The target is a LysR-family transcriptional regulator from Alphaproteobacteria. The site considered here is one face of a helix and the loops around it.

Target sequence: MSPVVLKGVTLRGLEVFETLARTGSVAATAADLGMSAPAVSQQMKNLSTALGVDLVDASRRPMVVTPAGRLFLVKAKEALRALRAGQRDLKALDLSDMESLSLGVIEDFENEVTPLLATRLAEAMSQCAFVLQTGASHVLQARIAARELDMVICAAGDVAPRGTIALPLLDDPYILAVPKGVSVSRGLASLSDLPFLRRDLDQVMGQQIEAYLERAGQTPPRRFEMDSNQSISALVAAGTGWTITTALSLARAGRFASGIEAHPLPGEAMARQIVLYATSDWAGGIPDQISDLARELIGLHFTDPGLEQMPWLGSQFRVL

Starting minibinder, 63 residues: DYELNNMEFLEFMFEQLRELKRQGQYSDDIFFGLVDFLGEYYEAGRRPTKSQIRRFIAELLAQ

Modelled complex:
């Protein structure tokens, strides 16, 4: 049986090292950890001896981490984070017990779901250090994969971020968006005289739209690629072009919505899925509880109104 | 100088926006101002010319 950890590498030693790397001061570290300054110095000496390298340069003020120390600090932080997550899960059987949470949410939810979710979570988690961030799906996926966020609500990619579980929230259908009054009686052929407005919100969505167009025998010129839902919505509403978007994205058209008509994609239906990804180290039903809150708010603010305006969406635009 | 069709408008608009960005003068206000400008022409059954677009951009930049 292999040893678990080197002799002399202790959890307390790792905690001292992490804190000292942040503060640069033995006195500040001692205060933060409720230790004496000599005890802090002894913990660092023991750890450096066990590892066979100097981790900090004590000759400087503030103290700085050595190159070897920086390398080890990455792994020390990972190990401590895993143990703190485990302790959190054992203590927190519901939201009221949470001590910390960082959550990323896609911009599509920014005006309704995200603020209300933040309010609901703040009430349920009165003692929690809570961080809520907004971003694009690919950015949020990268951040949870790097363990910079505990959970993210975003569009599903081809592969879940490493070390996560996935809780589906919403089926979000692709739809045809055209200027108000433009006929689609011949499907995409009706639109041959209007420019196609491309948007690349993430690589998977763009690839799915392009594959659809290819299957439909359409090759619109690649002349106009835009990075904003609002910009595309503005141009469609102004009568200049058409696009393929999703029901969720169309709900975000804002003041431009009244100039846009939405239709089913001609031919086959397509959808993307909105998912909550959580790190896999949760012990309780916390991800499920947050997913349930998100589903409720998505239903109230997006699917219910969306189905009133576009009843033809039916079961394609639904909370999961 | 003639009224642009949709493709010509988009090509010219993005050409102008790229140049403003290169000059450090781009803002989202310019983009949405151009869209509102176009919308007014479409409600009137008209399309703007290149000269009208250039003049409008110059007016926005002067503000």
């Amino acid at each position: 049986m292999s040893p678990v950890v080197l002799k002399g590498v202790t959890l307390r030693g790792l905690e001292v090292f992490e804190t000292l790397a942040r503060t640069g001061s033995v006195a500040a570290t001692a205060a933060d950890l409720g230790m004496s300054a000599p005890a802090v110095s002894q913990q660092m000496k023991n750890l450096s001896t066990a590892l066979g390298v100097d981790l900090v340069d004590a000759s400087r003020r503030p103290m700085v981490v050595t190159p070897a120390g920086r390398l080890f600090l990455v792994k020390a932080k990972e190990a401590l984070r895993a143990l703190r997550a485990g302790q959190r899960d054992l203590k927190a059987l519901d939201l009221s017990d949470m001590e910390s949470l960082s959550l990323g949410v896609i911009e599509d939810f920014e005006n309704e779901v995200t603020p209300l979710l933040a309010t609901r979570l703040a009430e349920a988690m009165s003692q929690c250090a809570f961080v809520l961030q907004t971003g694009a799906s690919h950015v949020l996926q990268a951040r949870i994969a790097a363990r910079e966020l505990d959970m993210v609500i975003c569009a599903a990619g081809d592969v879940a971020p490493r070390g996560t579980i996935a809780l589906p929230l919403l089926d979000d259908p692709y739809i045809l968006a055209v200027p108000k009054g433009v006929s689609v009686s011949r499907g995409l052929a009706s639109l041959s005289d209007l420019p196609f407005l491309r948007r690349d919100l993430d690589q998977v969505m763009g690839q799915q739209i392009e594959a659809y167009l290819e299957r439909a025998g359409q090759t619109p010129p690649r002349r106009f690629e835009m990075d904003s839902n609002q910009s595309i919505s503005a141009l469609v509403a102004a009568g200049t072009g058409w696009t393929i978007t999703t029901a969720l994205s169309l709900a975000r058209a804002g003041r431009f919505a009244s100039g846009i008509e939405a239709h089913p994609l001609p031919g086959e239906a397509m959808a993307r899925q909105i998912v909550l990804y959580a790190t896999s180290d949760w012990a309780g039903g916390i991800p499920d509880q947050i997913s349930d809150l998100a589903r409720e708010l998505i239903g109230l603010h997006f699917t219910d109104p969306g189905l009133e305006q576009m009843p033809w969406l039916g079961s394609q635009f639904r909370v999961l | 100088d003639y009224e642009l069709n949709n493709m010509e408008f988009l090509e010219f608009m993005f050409e102008q926006l790229r140049e403003l960005k290169r000059q450090g003068q781009y803002s989202d206000d310019i983009f949405f101002g151009l869209v509102d400008f176009l919308g007014e022409y479409y409600e009137a059954g008209r399309r703007p010319t290149k000269s009208q677009i250039r003049r409008f951009i110059a007016e926005l930049l002067a503000q």

On the target, A234, L235 and A238 form a nonpolar helical surface, with P195, F224 and M226 on neighbouring loops and positive charges at R223 and R255. The binder meets this site with its first two helices. All structures and binding outcomes here are computed, not measured. Each variant is built on the best design so far, called the baseline, and compared with it.

## Variant 1: N6F and Y42T

The binder's N6, in helix 1, touches target P195 and T240 and hydrogen-bonds to the backbone of G239. Its Y42, in helix 2, rests on target A238 and G239. Due to N6F and Y42T together, the predicted interaction is undermined. The variant has no reliable placement on the target. Added bulk at position 6 or the missing ring at 42 could be responsible, and the starting design remains the baseline.

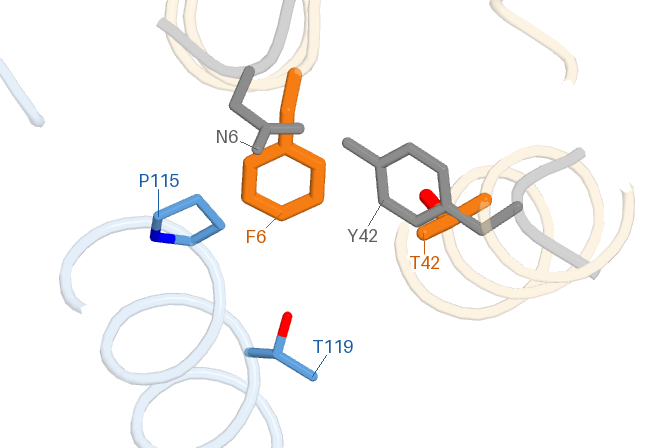
N6F and Y42T with the old binder overlaid on the new pose, showing old side chains in gray, new ones in orange and target P115 and T119 in blue. Only one of the repeated predictions is pictured each time, with dashes for its possible hydrogen bonds; the text counts only contacts that most of the models share.

## Variant 2: M7I and F31L

M7 in binder helix 1 lies against target P195 and F224, while F31 in helix 2 covers target S231 and L235. With M7I and F31L, predicted affinity is lower than the baseline's. The new contacts are uncertain. Both replacements remain hydrophobic, which suggests that shape matters at one or both positions.

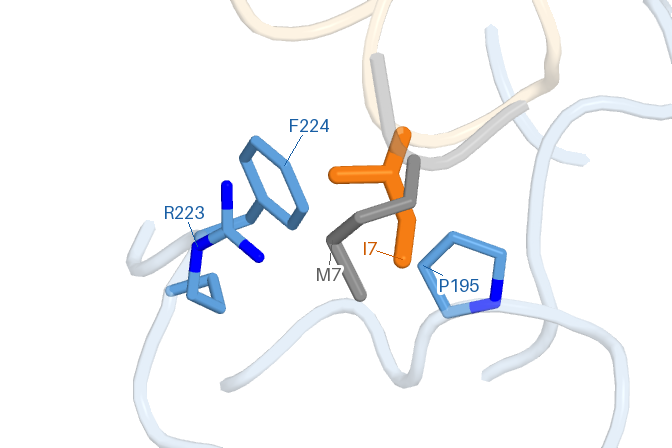
M7I beside target P195, R223 and F224.

## Variant 3: F32I

The ring of F32, in binder helix 2, sits among target Q230, A234 and F256. Carrying F32I, the binder is predicted to bind worse than the baseline. No dependable arrangement emerges, but a short, branched isoleucine probably cannot span the target helix and F256 as a flat ring does.

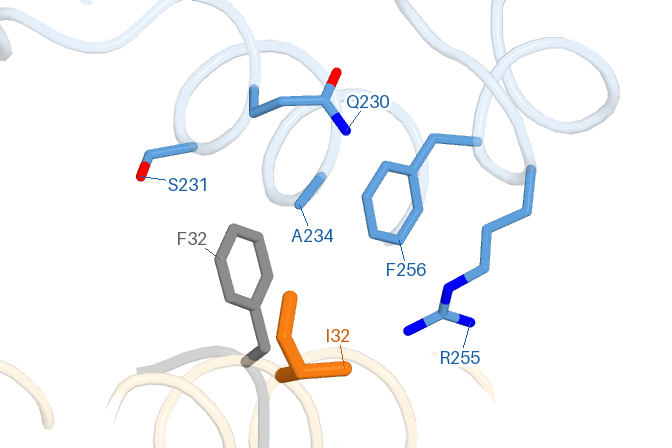
F32I among target Q230, S231, A234, R255 and F256.

## Variant 4: D36Y

D36, in binder helix 2, forms a salt bridge with target R255. I'd call D36Y a predicted loser for binding the target. Where the tyrosine settles is unclear. An aromatic ring can stack against arginine, but here that seems a poor substitute for an opposite charge.

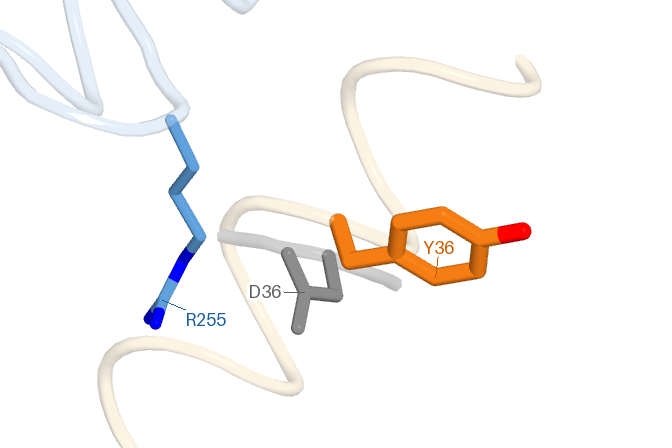
D36Y next to target R255.

## Variant 5: M13Y

M13 extends from binder helix 1 to target L235. Due to M13Y, the modelled interaction is weakened. The tyrosine's contacts cannot be assigned with confidence. Methionine can bend to fit against a leucine, whereas a rigid ring with a polar tip may be harder to accommodate.

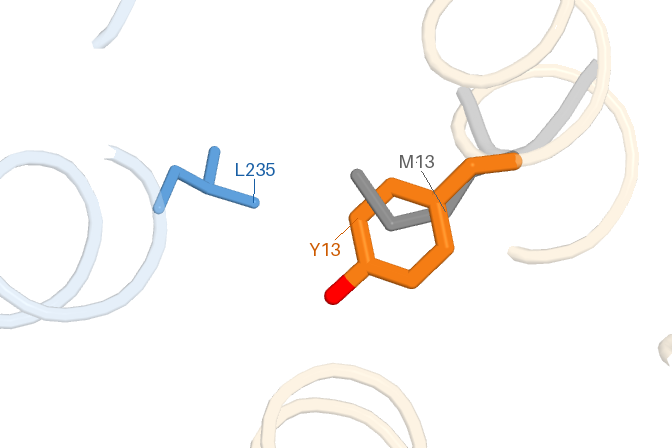
M13Y next to target L235.

## Variant 6: F31L

F31L now appears alone, removing the binder ring that covers target S231 and L235. This variant's predicted affinity is lower than the baseline's. Its binding geometry is unresolved, though leucine plausibly covers less of the target helix. F31L is thus unfavourable by itself, leaving the effect of M7I in variant 2 unknown.

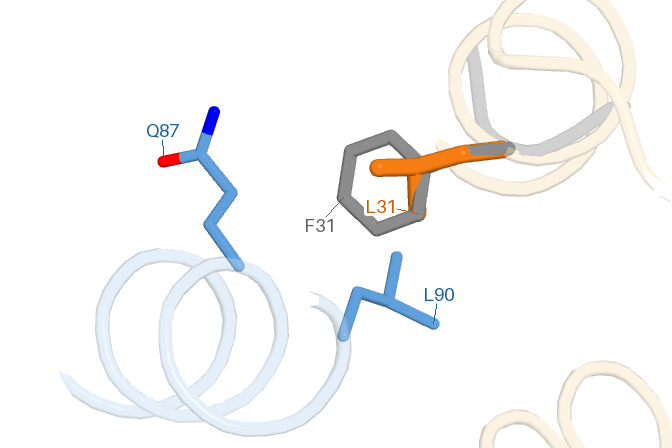
F31L with the old binder overlaid on the new pose, shown with target Q87 and L90.

## Variant 7: M7Y and E11D

These positions lie a turn apart in binder helix 1. M7 touches target P195 and F224, and E11 lies along target F224 and R223, forming a salt bridge with the arginine. Carrying M7Y and E11D, the binder is predicted to bind far better than the baseline.

Y7 keeps methionine's partners and also reaches target L194, hydrogen-bonding to its backbone. D11 retains the salt bridge and the F224 contact with a shorter side chain. Tyrosine may anchor the loop while aspartate holds the charge with less flexibility, but their shares of the gain cannot be separated. Both enter the new baseline.

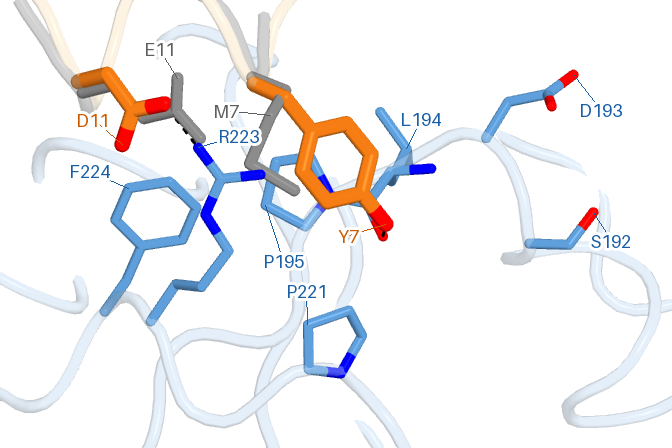
M7Y and E11D with target S192 to P195, R223 and F224.

## Variant 8: L10V and Y42M

L10, in binder helix 1, nestles among target P195, F224, L235 and T240. In this baseline, the binder's Y42 touches target P179, A238 and G239 and hydrogen-bonds to the K180 backbone. I'd call L10V with Y42M a heavy loser for predicted binding. The complex is too uncertain to read new contacts. Valine may leave a gap in the hydrophobic centre, and methionine lacks tyrosine's ring and hydroxyl, so either could contribute.

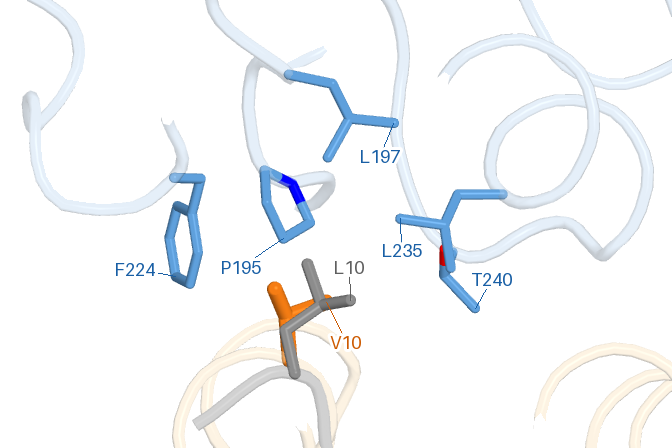
L10V among target P195, L197, F224, L235 and T240.

## Variant 9: F32T

The binder's F32 still lies against target Q230, A234 and F256. Due to F32T, the predicted interaction is severely undermined. No trustworthy placement results. Threonine, like isoleucine, is smaller than phenylalanine and branches close to the backbone, so both results suggest that this patch needs a broad nonpolar surface.

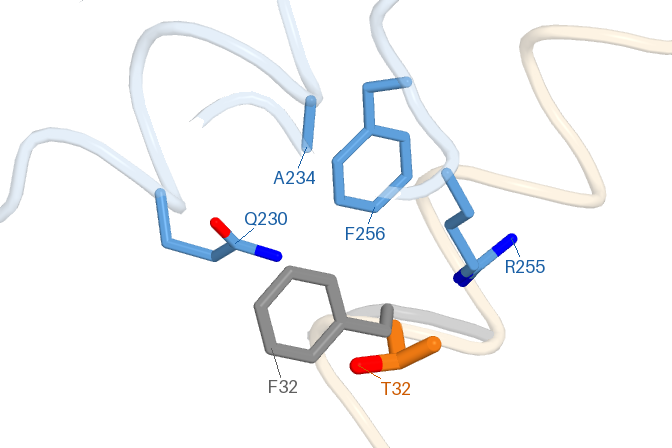
F32T with target Q230, A234, R255 and F256.

## Variant 10: N6E

The binder's N6 touches target P195 and T240 and, in this baseline, hydrogen-bonds to the backbones of G239 and T240. For variant N6E, computed affinity is far lower than the baseline's. Glutamate's contacts are undetermined. It is longer and charged, and would probably be costly to bury near a proline and backbone carbonyls.

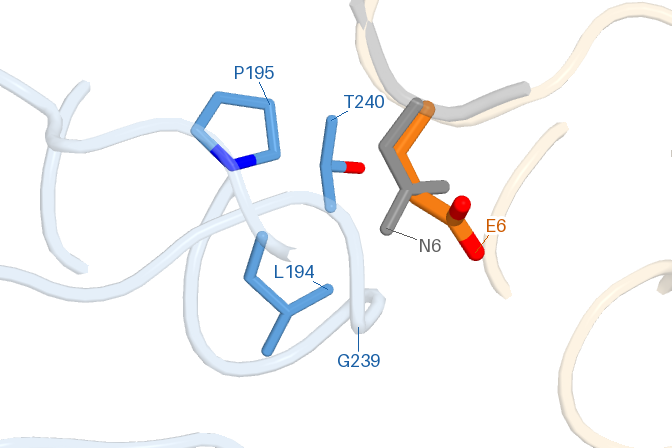
N6E with target L194, P195, G239 and T240.

## Variant 11: Y7N

The binder's Y7 lies against target L194, P195 and F224 and hydrogen-bonds to the L194 backbone. Carrying Y7N, the binder is expected to bind far worse than the baseline. N7 exchanges those contacts for a hydrogen bond to target R223, and binder L38 loses touch with target T240. Since D11 is unchanged, the result points to tyrosine's reach and packing, which a small polar side chain apparently cannot replace.

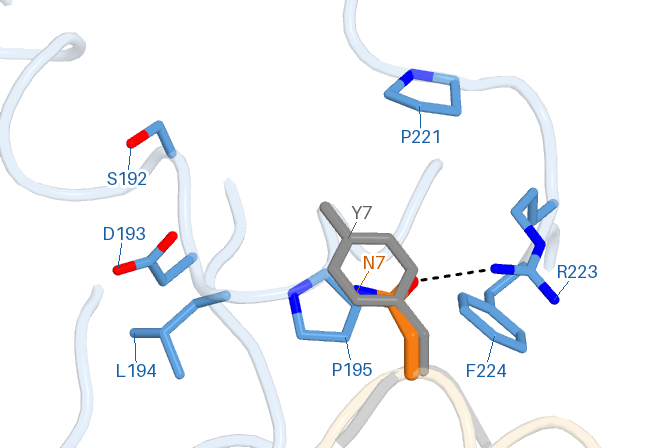
Y7N with target S192 to P195, R223 and F224.

## Variant 12: E3L

E3 sits in the loop before binder helix 1 and has no lasting contact with the target. I'd call E3L neutral for predicted binding. L3 finds no stable partner either, although contacts shift elsewhere. Binder N6 gains target L194 and a hydrogen bond to the D193 backbone, while losing its G239 bond and its packing against T240. Binder Y7 gains target D193, and binder L10 loses target L235. These shifts may offset one another, and the baseline keeps E3.

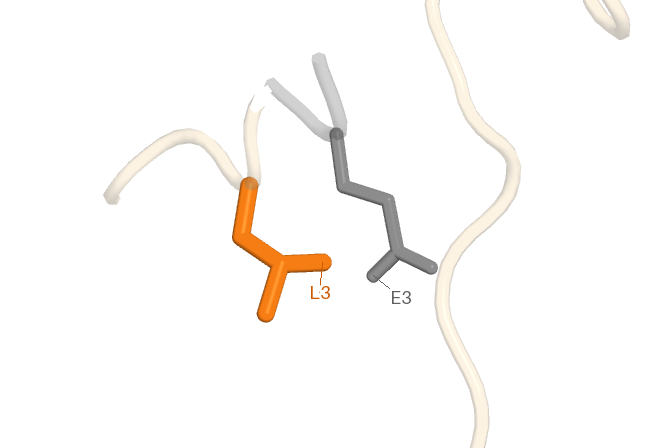
E3L, with no target residue near enough to be drawn.

## Variant 13: N6L and L38I

The binder's N6 sits against target P195 and T240, bonded to the G239 and T240 backbones. L38, in helix 2, touches target A238 and T240. Due to N6L and L38I, the modelled interaction is greatly weakened. The new geometry is unreliable. Leucine may crowd position 6 without offering side-chain hydrogen bonds, but isoleucine's different branching could also disturb the fit.

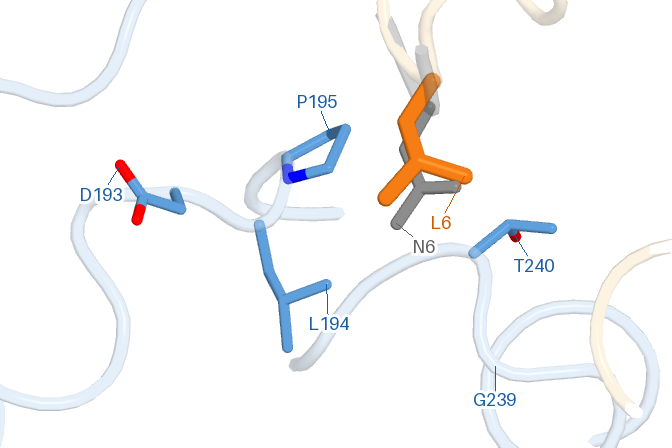
N6L with target D193, L194, P195, G239 and T240.

## Variant 14: D11I

The binder's D11 pairs its charge with target R223 and touches F224. Variant D11I has far lower predicted affinity than the baseline. I11 contacts both target residues but cannot form the salt bridge, and binder Y7 loses its hydrogen bond to target L194. The acid therefore seems important both for its charge and for keeping the nearby tyrosine in position.

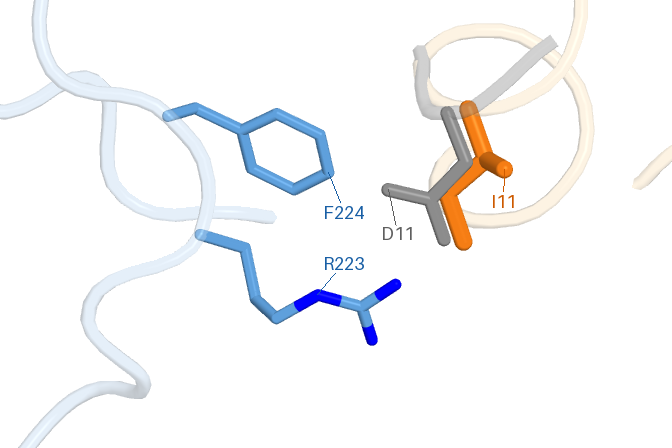
D11I beside target R223 and F224.

## Variant 15: N6A

This replacement trims the binder's N6 to a methyl group, removing the amide from a residue that touches target P195 and T240 and bonds to the G239 and T240 backbones. Carrying N6A, the binder is predicted to bind better than the baseline.

A6 still touches P195 and T240 without those hydrogen bonds, and binder Y7 gains contact with target D193. A small, helix-favouring residue may let helix 1 seat more comfortably. That reading also fits the poorer variants containing phenylalanine, glutamate or leucine here, though only glutamate was tested alone. N6A joins the baseline.

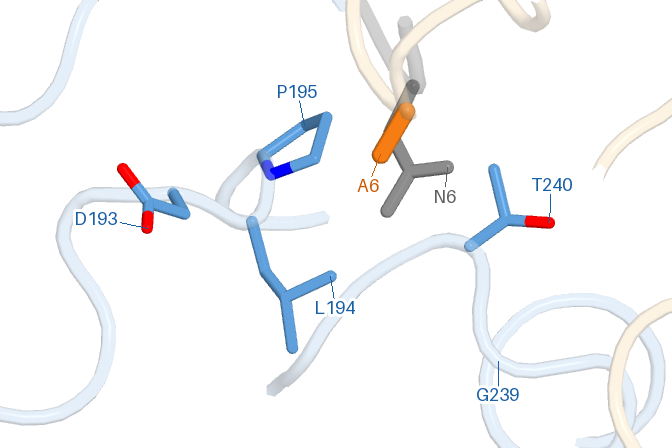
N6A with target D193, L194, P195, G239 and T240.

## Variant 16: F9V

F9, in binder helix 1, leans on target T240 in the current baseline. I'd call F9V a predicted winner for binding the target. V9 only grazes T240, and binder L38 loses contact with target A238, so the contacts do not explain the gain. F9V is carried forward.

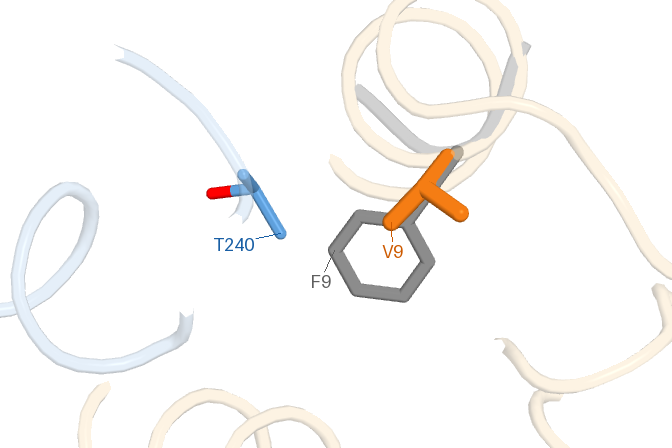
F9V next to target T240.

## The resulting design

The best design overall carries N6A, M7Y, F9V and E11D. It is predicted to bind far better than the start, with a confidently modelled interface.

Final sequence: DYELNAYEVLDFMFEQLRELKRQGQYSDDIFFGLVDFLGEYYEAGRRPTKSQIRRFIAELLAQ

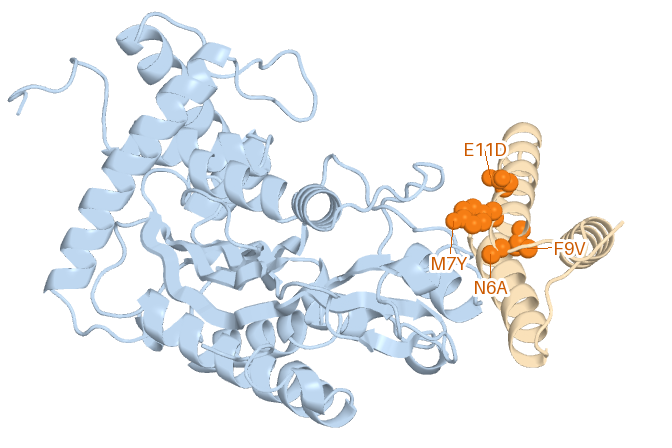
The whole final complex, with the target in pale blue, the binder in pale orange and side chains that differ from the start as orange spheres.

In this design, binder Y7 hydrogen-bonds to the backbones of target S192 and L194 and lies along D193 to P195. Binder Y42 keeps its bond to the target K180 backbone, and R47, in a binder loop, bonds to the backbone of target G239.

## What this target wants

The predictions favor a hydrophobic centre, with binder L10, M13 and F14 covering target P195, F224, M226 and L235, and binder F31, F32 and V35 along the target helix. Phenylalanine is preferred at 31 and 32, and methionine over tyrosine at 13. The case for L10 and Y42 rests on contacts and paired replacements, and that for F14 and V35 on contacts alone.

Around this centre, they favor a tyrosine at binder position 7 to reach the target's loop backbone, and acids at 11 and 36 to meet target R223 and R255. Smaller residues do better at two positions, alanine at 6 and valine at 9. The changes to avoid are shrinking the aromatic side chains at 7, 31 or 32, removing either acid, and adding bulk or negative charge at position 6.